Scientist: The target is the ribonuclease VapC from Clostridia: MKKYVFDSYALLVYLQNEQGADLVEAMIEEAQNETAQILISAVNLGEVAYIIERAAGTKKLNEAMALLETLPIEVVNVNKEFALKAAKYKAKNPIAYADCFTLALGVQTGSQIVTGDPEFHKAADQASIIWLPEKIKAN

The starting design is a nanobody: QVQLQESGGGLVQAGGSLRLSCAASGSTSNINLMGWYRQAPGKQRELVAVISSLITYLADSVKGRFTISRDNAKNTVYLQMDSLRPEDTAVYYCNAESNLVTAEEYWGQGTQVTVSS

Predicted structure:
Amino acid sequence: MKKYVFDSYALLVYLQNEQGADLVEAMIEEAQNETAQILISAVNLGEVAYIIERAAGTKKLNEAMALLETLPIEVVNVNKEFALKAAKYKAKNPIAYADCFTLALGVQTGSQIVTGDPEFHKAADQASIIWLPEKIKAN
Amino acid sequence: QVQLQESGGGLVQAGGSLRLSCAASGSTSNINLMGWYRQAPGKQRELVAVISSLITYLADSVKGRFTISRDNAKNTVYLQMDSLRPEDTAVYYCNAESNLVTAEEYWGQGTQVTVSS
């Protein structure tokens, strides 16, 4: 069974139908068919939540969260042990703390990390990564 | 441009049934999510049901009584409303979006559903 860990970037790409959304959708369909498992840390879900609320308001956040609950995406709660593992990655890598939860979860569970955040290049030798298409900046 | 055409509203007695339809036309290729909202007098518009390639959702207040379905060949979604109650009285609006939280969304004009006791 394939194992994926989504970071906040990957989940937002699907939710907002951004470039790469079809790849994320295919992974969710695999999980619906029970041929894959999808994990996200509670910290990264919280990051998705505040981004949605800032951009679209609380009502849209609540609707999006209700719709997300119909999907086979497992939210992994953060206890002391998990937070300290993420902190070890933060101390050694110049990446955001939220990304360290994704990294720690991916390594700990032997999962492929799904992201398009170029920050993960800084830790690419520590984890298996499936890259979503990056947006090409204009000029 | 996407145009949404709703139909099937009307007056019905409590316990009765109605079937709402919403046909999408125009540039529909980027529309993955369609659904129904409702707005009762003096209340805010609320989500009732959603259907997409991956999602079928019904609000708790209508579970077991309403069913949402989709005919992709006709670009049409249906809301089957059974066991109707007076509190279901509202204007029902069709909505279409690229996905759950996107800037590209479209609304129908609304269709009145009135449930008498």

How does it sit on the target?

Colleague: The structures and binding outcomes here all come from prediction, not measurement, and numbering is sequential along each chain. The site is mostly helical. The nanobody's CDR3 lies along the target's Tyr14 to Asn17, with Leu100 and Val101 making backbone hydrogen bonds to target Leu15. CDR2 covers the target's Glu25 to Gln32 and a nonpolar patch around Leu67. Framework Tyr37 and Leu47 meet target Glu63, while Arg45 hydrogen bonds to target Lys59 through a backbone atom.

Scientist: What happens if we change the nanobody's Leu54 to Phe, in CDR2?

Colleague: That is predicted to be very damaging. Leucine nestles among the target's Tyr14, Glu25, Ile28, Glu29 and Gln32. The variant has no reliable pose, so I can only infer that a rigid ring fits that space poorly.

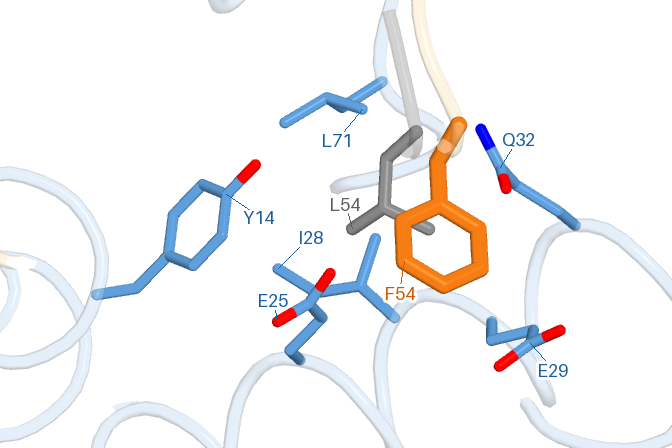
Leu54 to Phe, overlaid on the earlier pose near Tyr14, Ile28 and Gln32, with the old side chain gray, the new one orange and target residues blue. Only one of the repeated predictions is pictured each time, with dashes for its possible hydrogen bonds; the description keeps to bonds found in a majority of the models.

Scientist: And Ser98 to Thr with Leu100 to Arg, in CDR3?

Colleague: The pair ranks far worse. Ser98 touches target Asn17 and Leu100 rests against target Leu15 and Leu67, but the variant cannot be placed with confidence. Burying a charge among leucines is a plausible cost, though threonine may contribute.

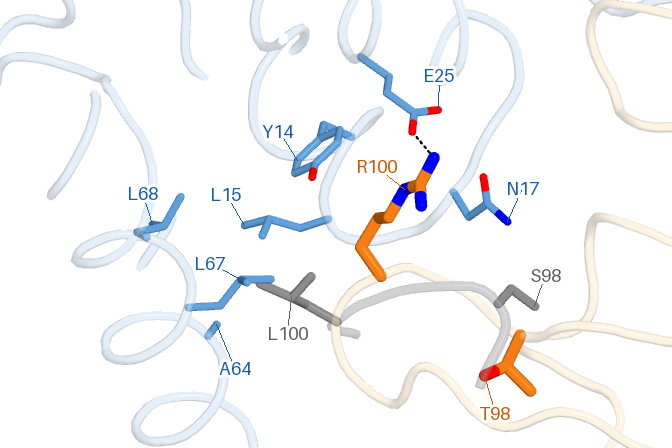
Leu100 to Arg and Ser98 to Thr, with target Leu15, Asn17 and Leu67.

Scientist: What about Tyr57 to Phe, in CDR2?

Colleague: It is expected to reduce affinity sharply, and the pose becomes uncertain. Tyrosine lies over the target's Ala66, Leu67 and Thr70. Phenylalanine lacks only the hydroxyl, which has no predicted hydrogen bond to the target, so the contacts don't explain this.

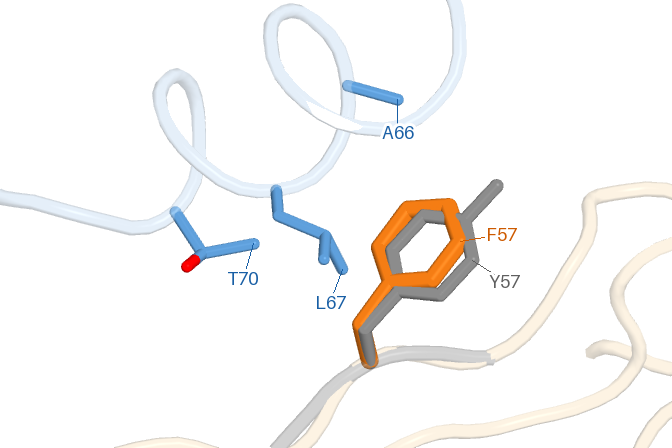
Tyr57 to Phe, overlaid on the earlier pose beside target Ala66, Leu67 and Thr70.

Scientist: How does nearby Ile55 to Phe fare?

Colleague: Far worse in the ranking, with no dependable pose. Isoleucine sits against the target's Leu67 and Leu71. Both side chains are hydrophobic, so shape probably matters here.

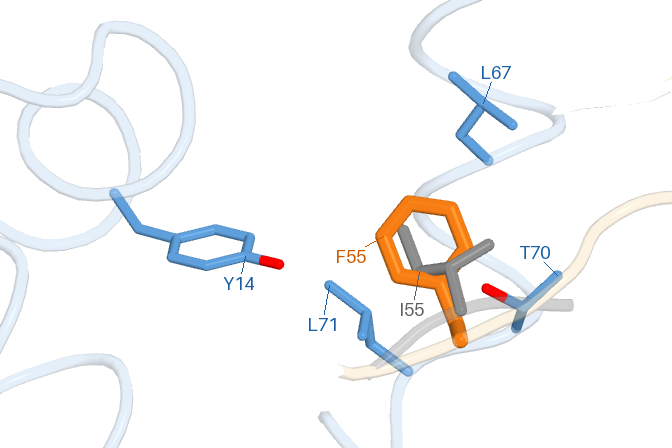
Ile55 to Phe, with target Tyr14, Leu67 and Leu71.

Scientist: Suppose we change Leu54 to Asn.

Colleague: The prediction is a large drop in affinity, without a settled binding mode. Asparagine is close to leucine in size but polar, and likely a poor partner for the target's Tyr14 and Ile28.

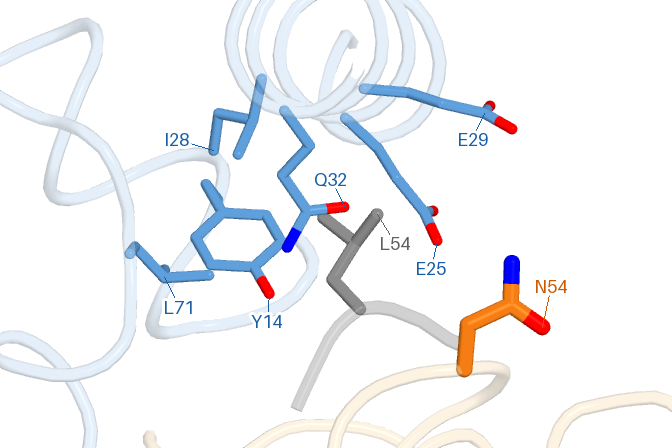
Leu54 to Asn, overlaid on the earlier pose near target Tyr14, Glu25 and Ile28.

Scientist: And Leu54 to Arg together with Tyr57 to Met?

Colleague: That variant ranks far worse, and its placement is unclear. Arginine might seem suited to the target's Glu25 and Glu29, but it gives up leucine's compact nonpolar shape, while methionine removes the ring over target Leu67. Either could be responsible.

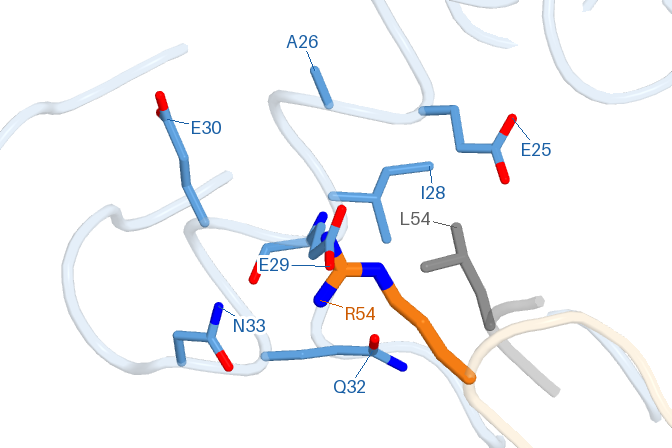
Leu54 to Arg, overlaid on the earlier pose near target Glu25, Ile28 and Glu29.

Scientist: What does Asn32 to Lys do, in CDR1?

Colleague: It is expected to enhance affinity. Asparagine only grazes target Glu25, whereas lysine forms salt bridges with the target's Asp22 and Glu25 and leans on Asn17. Its length and charge appear to suit this acidic patch. Nearby contacts shift too: the nanobody's Ser53 loses its hydrogen bond to target Glu25, and Ser98 gains a backbone one to target Asn17. This becomes the best design so far.

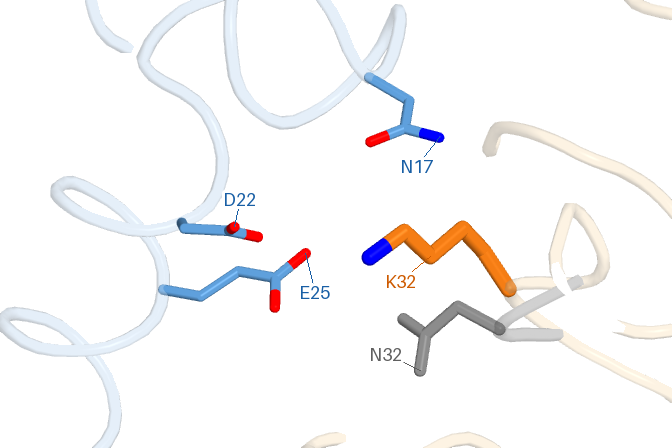
Asn32 to Lys, with target Asn17, Asp22 and Glu25.

Scientist: On that design, what about Ser53 to Thr in CDR2 and Glu97 to Lys in CDR3?

Colleague: They are predicted to be tolerated, with little change. Threonine, like serine, hardly reaches target Glu25. Position 97 trades a salt bridge with target Lys60 for a like charge beside it, which suggests that bridge is not essential. Neither replacement is carried forward.

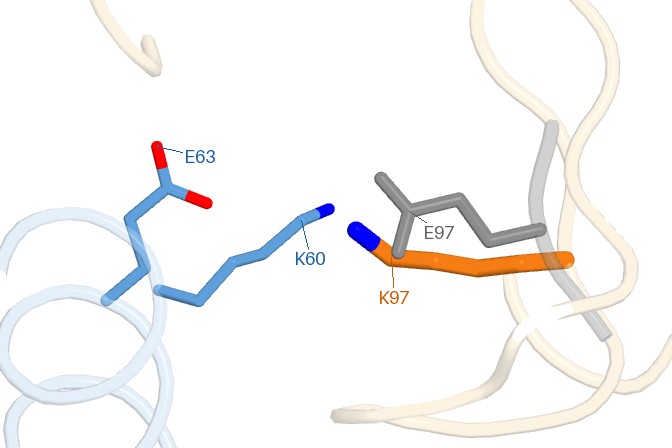
Glu97 to Lys, with target Lys60 and Glu63.

Scientist: Take Leu54 to Thr, Ser98 to Gly and Leu100 to Asp together.

Colleague: The combination is predicted to be severely damaging, leaving no credible pose. Threonine offers less nonpolar surface to target Ile28, glycine may loosen the loop at target Asn17, and aspartate brings a charge to the target's Tyr14, Leu15 and Leu67. Their effects can't be separated.

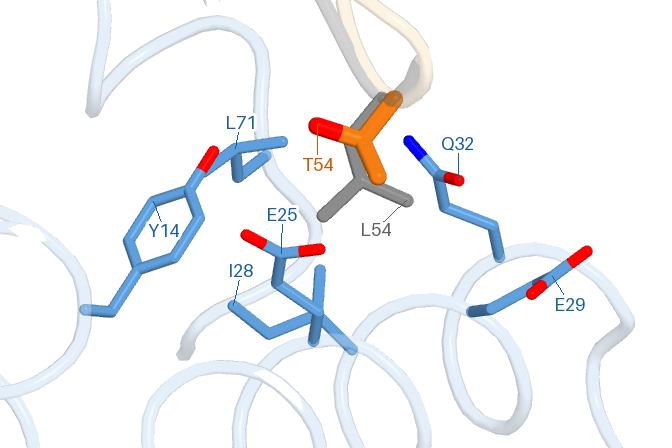
Leu54 to Thr, overlaid on the earlier pose near target Tyr14, Ile28 and Gln32.

Scientist: How about Lys32 to Asn with Leu100 to Phe?

Colleague: This ranks far worse than the best design so far. Phenylalanine keeps leucine's contacts and extends to the target's Leu68 and Leu71. Asparagine makes no lasting contact, however, so the salt bridges to the target's Asp22 and Glu25 disappear.

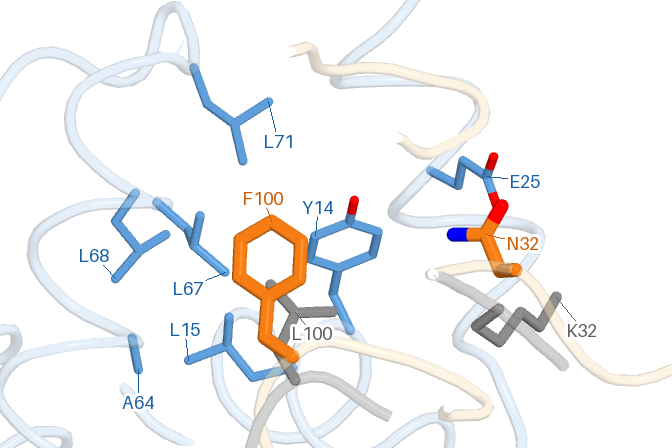
Leu100 to Phe and Lys32 to Asn, with target Leu15, Glu25, Leu67 and Leu71.

Scientist: And Val50 to Pro with Ile55 to Leu, both in CDR2?

Colleague: Affinity is expected to fall steeply, and no clear pose emerges. Both original residues press on target Leu67. Proline could distort the strand, and leucine branches differently from isoleucine, but neither is tested alone.

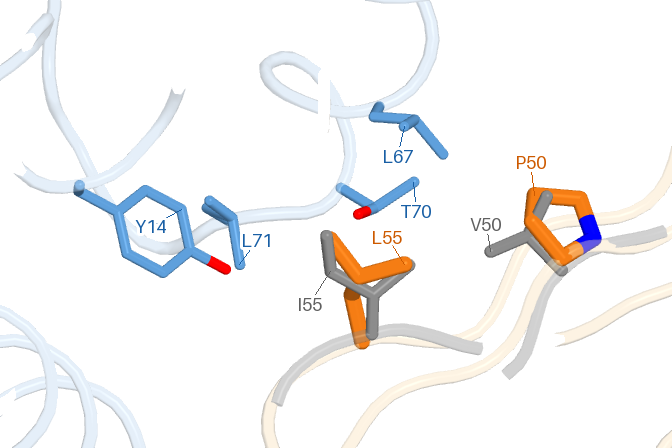
Ile55 to Leu and Val50 to Pro, with target Leu67, Thr70 and Leu71.

Scientist: What about Leu100 to Phe by itself?

Colleague: It ranks about the same and is not kept. The ring meets the target's Tyr14, Leu15 and Leu67 as leucine does, and the backbone hydrogen bond to Leu15 survives. Since phenylalanine is tolerated, the earlier paired loss points to removing the nanobody's Lys32.

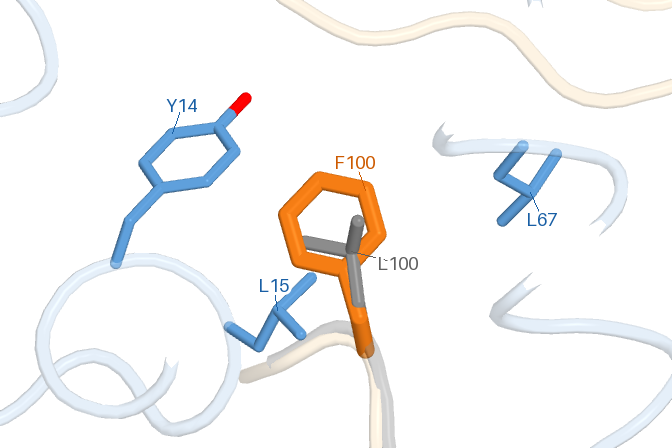
Leu100 to Phe, with target Tyr14, Leu15 and Leu67.

Scientist: Then Asn99 to Ala with Leu100 to Ile, in CDR3?

Colleague: Those are predicted to be advantageous. Alanine gives up a hydrogen bond to the backbone of target Gln16 but still touches Gln16 and Asn17. Isoleucine keeps leucine's partners and adds target Ala64, and the nanobody's Val101 regains its backbone bond to target Leu15. The loop may seat more snugly, though neither replacement can take sole credit. Both join Lys32 in the best design so far.

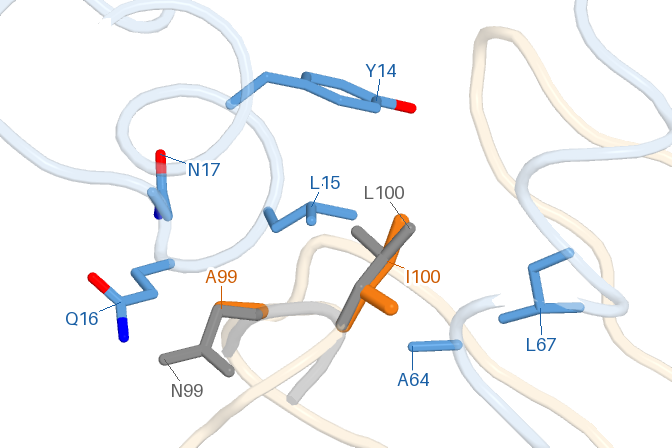
Leu100 to Ile and Asn99 to Ala, with target Leu15, Gln16, Asn17 and Ala64.

Scientist: What comes of Lys32 to Tyr, Ser98 to Thr and Ile100 to Lys?

Colleague: A much worse ranking, with no trustworthy pose. Tyrosine cannot form lysine's salt bridge to target Glu25, threonine adds a branch beside target Asn17, and lysine puts a charge in the target's nonpolar patch. Any of these may contribute.

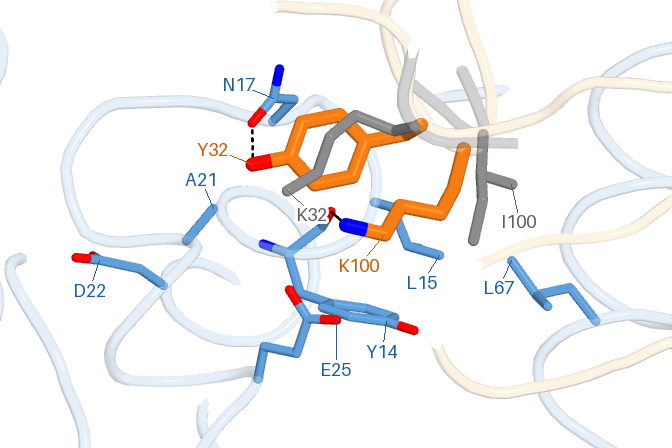
Ile100 to Lys and Lys32 to Tyr, with target Leu15, Asp22, Glu25 and Leu67.

Scientist: And Val50 to Leu, Ser98 to Gly and Ile100 to Leu?

Colleague: That set is expected to reduce affinity greatly. Leu50 still touches target Leu67 and Gly98 keeps the backbone bond to target Asn17, but position 100 loses target Ala64. The nanobody's Lys32 also loses its bridge to target Glu25, and Tyr57 slips off target Leu67. Crowding at position 50 or a floppier loop might cause these shifts.

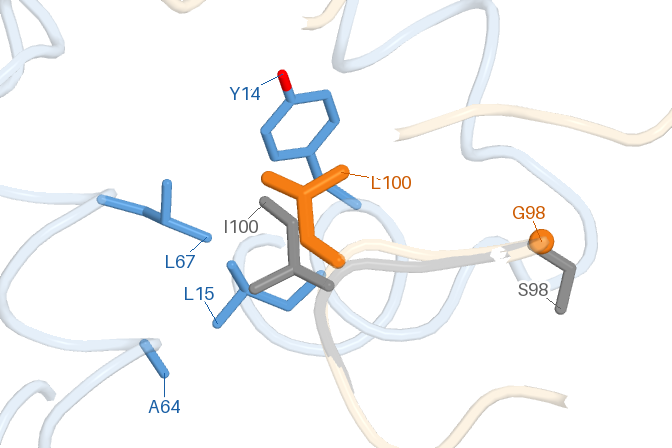
Ile100 to Leu and Ser98 to Gly, with target Tyr14, Leu15, Ala64 and Leu67.

Scientist: How do Ser53 to Lys, Glu97 to Ala and Ser98 to Pro fare?

Colleague: Together they rank better and become the best design so far. Where serine only brushes target Glu25, lysine forms a salt bridge with target Glu29. Alanine drops the bridge to target Lys60, but the nanobody's Glu105 picks it up, and Lys32 regains target Asp22. Proline keeps the backbone bond to target Asn17 and may stiffen the loop. The gain belongs to the set as a whole.

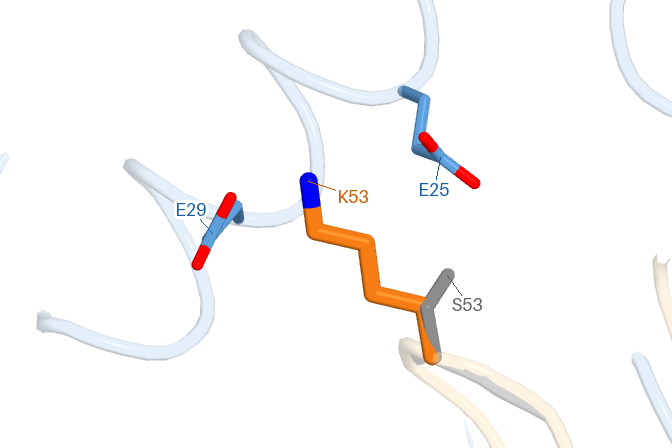
Ser53 to Lys, with target Glu25 and Glu29.

Scientist: What about Ile55 to Met with Val101 to Leu, in CDR2 and CDR3?

Colleague: The pair is predicted to be damaging. Methionine still meets the target's Leu67 and Leu71. Leucine keeps valine's contact with target Ile52 and adds packing against Leu15, Gln16 and Lys60. Yet the nanobody's Lys32 and Pro98 lose target Asn17, and Ala99 loses target Gln16. Extra bulk may shift the loop, though methionine could share the blame.

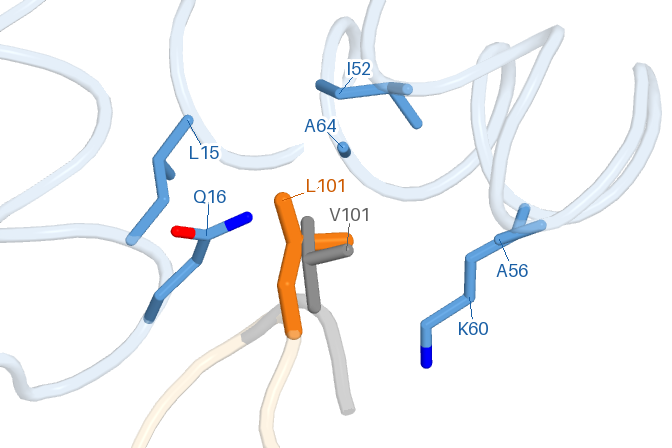
Val101 to Leu, with target Leu15, Gln16, Ile52 and Lys60.

Scientist: Which design is best overall?

Colleague: The one carrying Lys32, Lys53, Ala97, Pro98, Ala99 and Ile100. It ranks far better than the start and has a confidently predicted interface. Its sequence is: QVQLQESGGGLVQAGGSLRLSCAASGSTSNIKLMGWYRQAPGKQRELVAVISKLITYLADSVKGRFTISRDNAKNTVYLQMDSLRPEDTAVYYCNAAPAIVTAEEYWGQGTQVTVSS

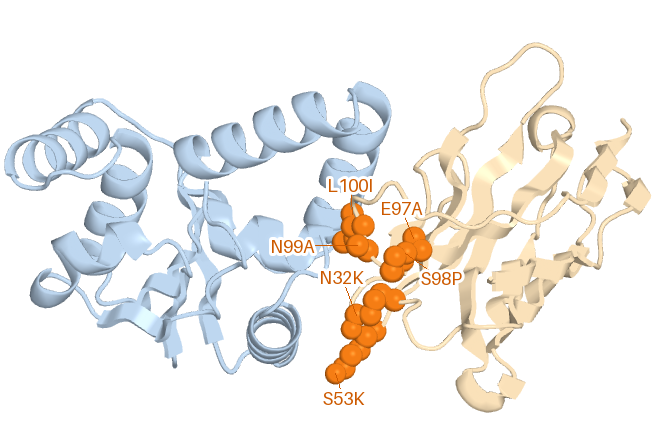
The final complex, with the target pale blue, the nanobody pale orange and side chains that differ from the start as orange spheres.

Scientist: So what does this target want from a binder?

Colleague: The predictions favor positive charge facing the target's Asp22, Glu25 and Glu29. The nanobody's Lys32 has the clearest support, while Lys53 arrives only in combination.

They also favor closely fitted hydrophobic side chains: Leu54 against target Ile28, and Val50, Ile55 and Tyr57 around target Leu67. In CDR3, they favor Pro98 and Ala99 beside target Asn17, then Ile100 and Val101 with their backbones bonded to target Leu15. The framework contacts with target Lys59 and Glu63 persist but are untested.

The predictions argue against removing Lys32, putting rings at binder positions 54 or 55, making position 54 polar, or dropping Tyr57's hydroxyl. Position 100 accepts several nonpolar shapes, but every variant with a charge there ranks far worse, albeit alongside other replacements.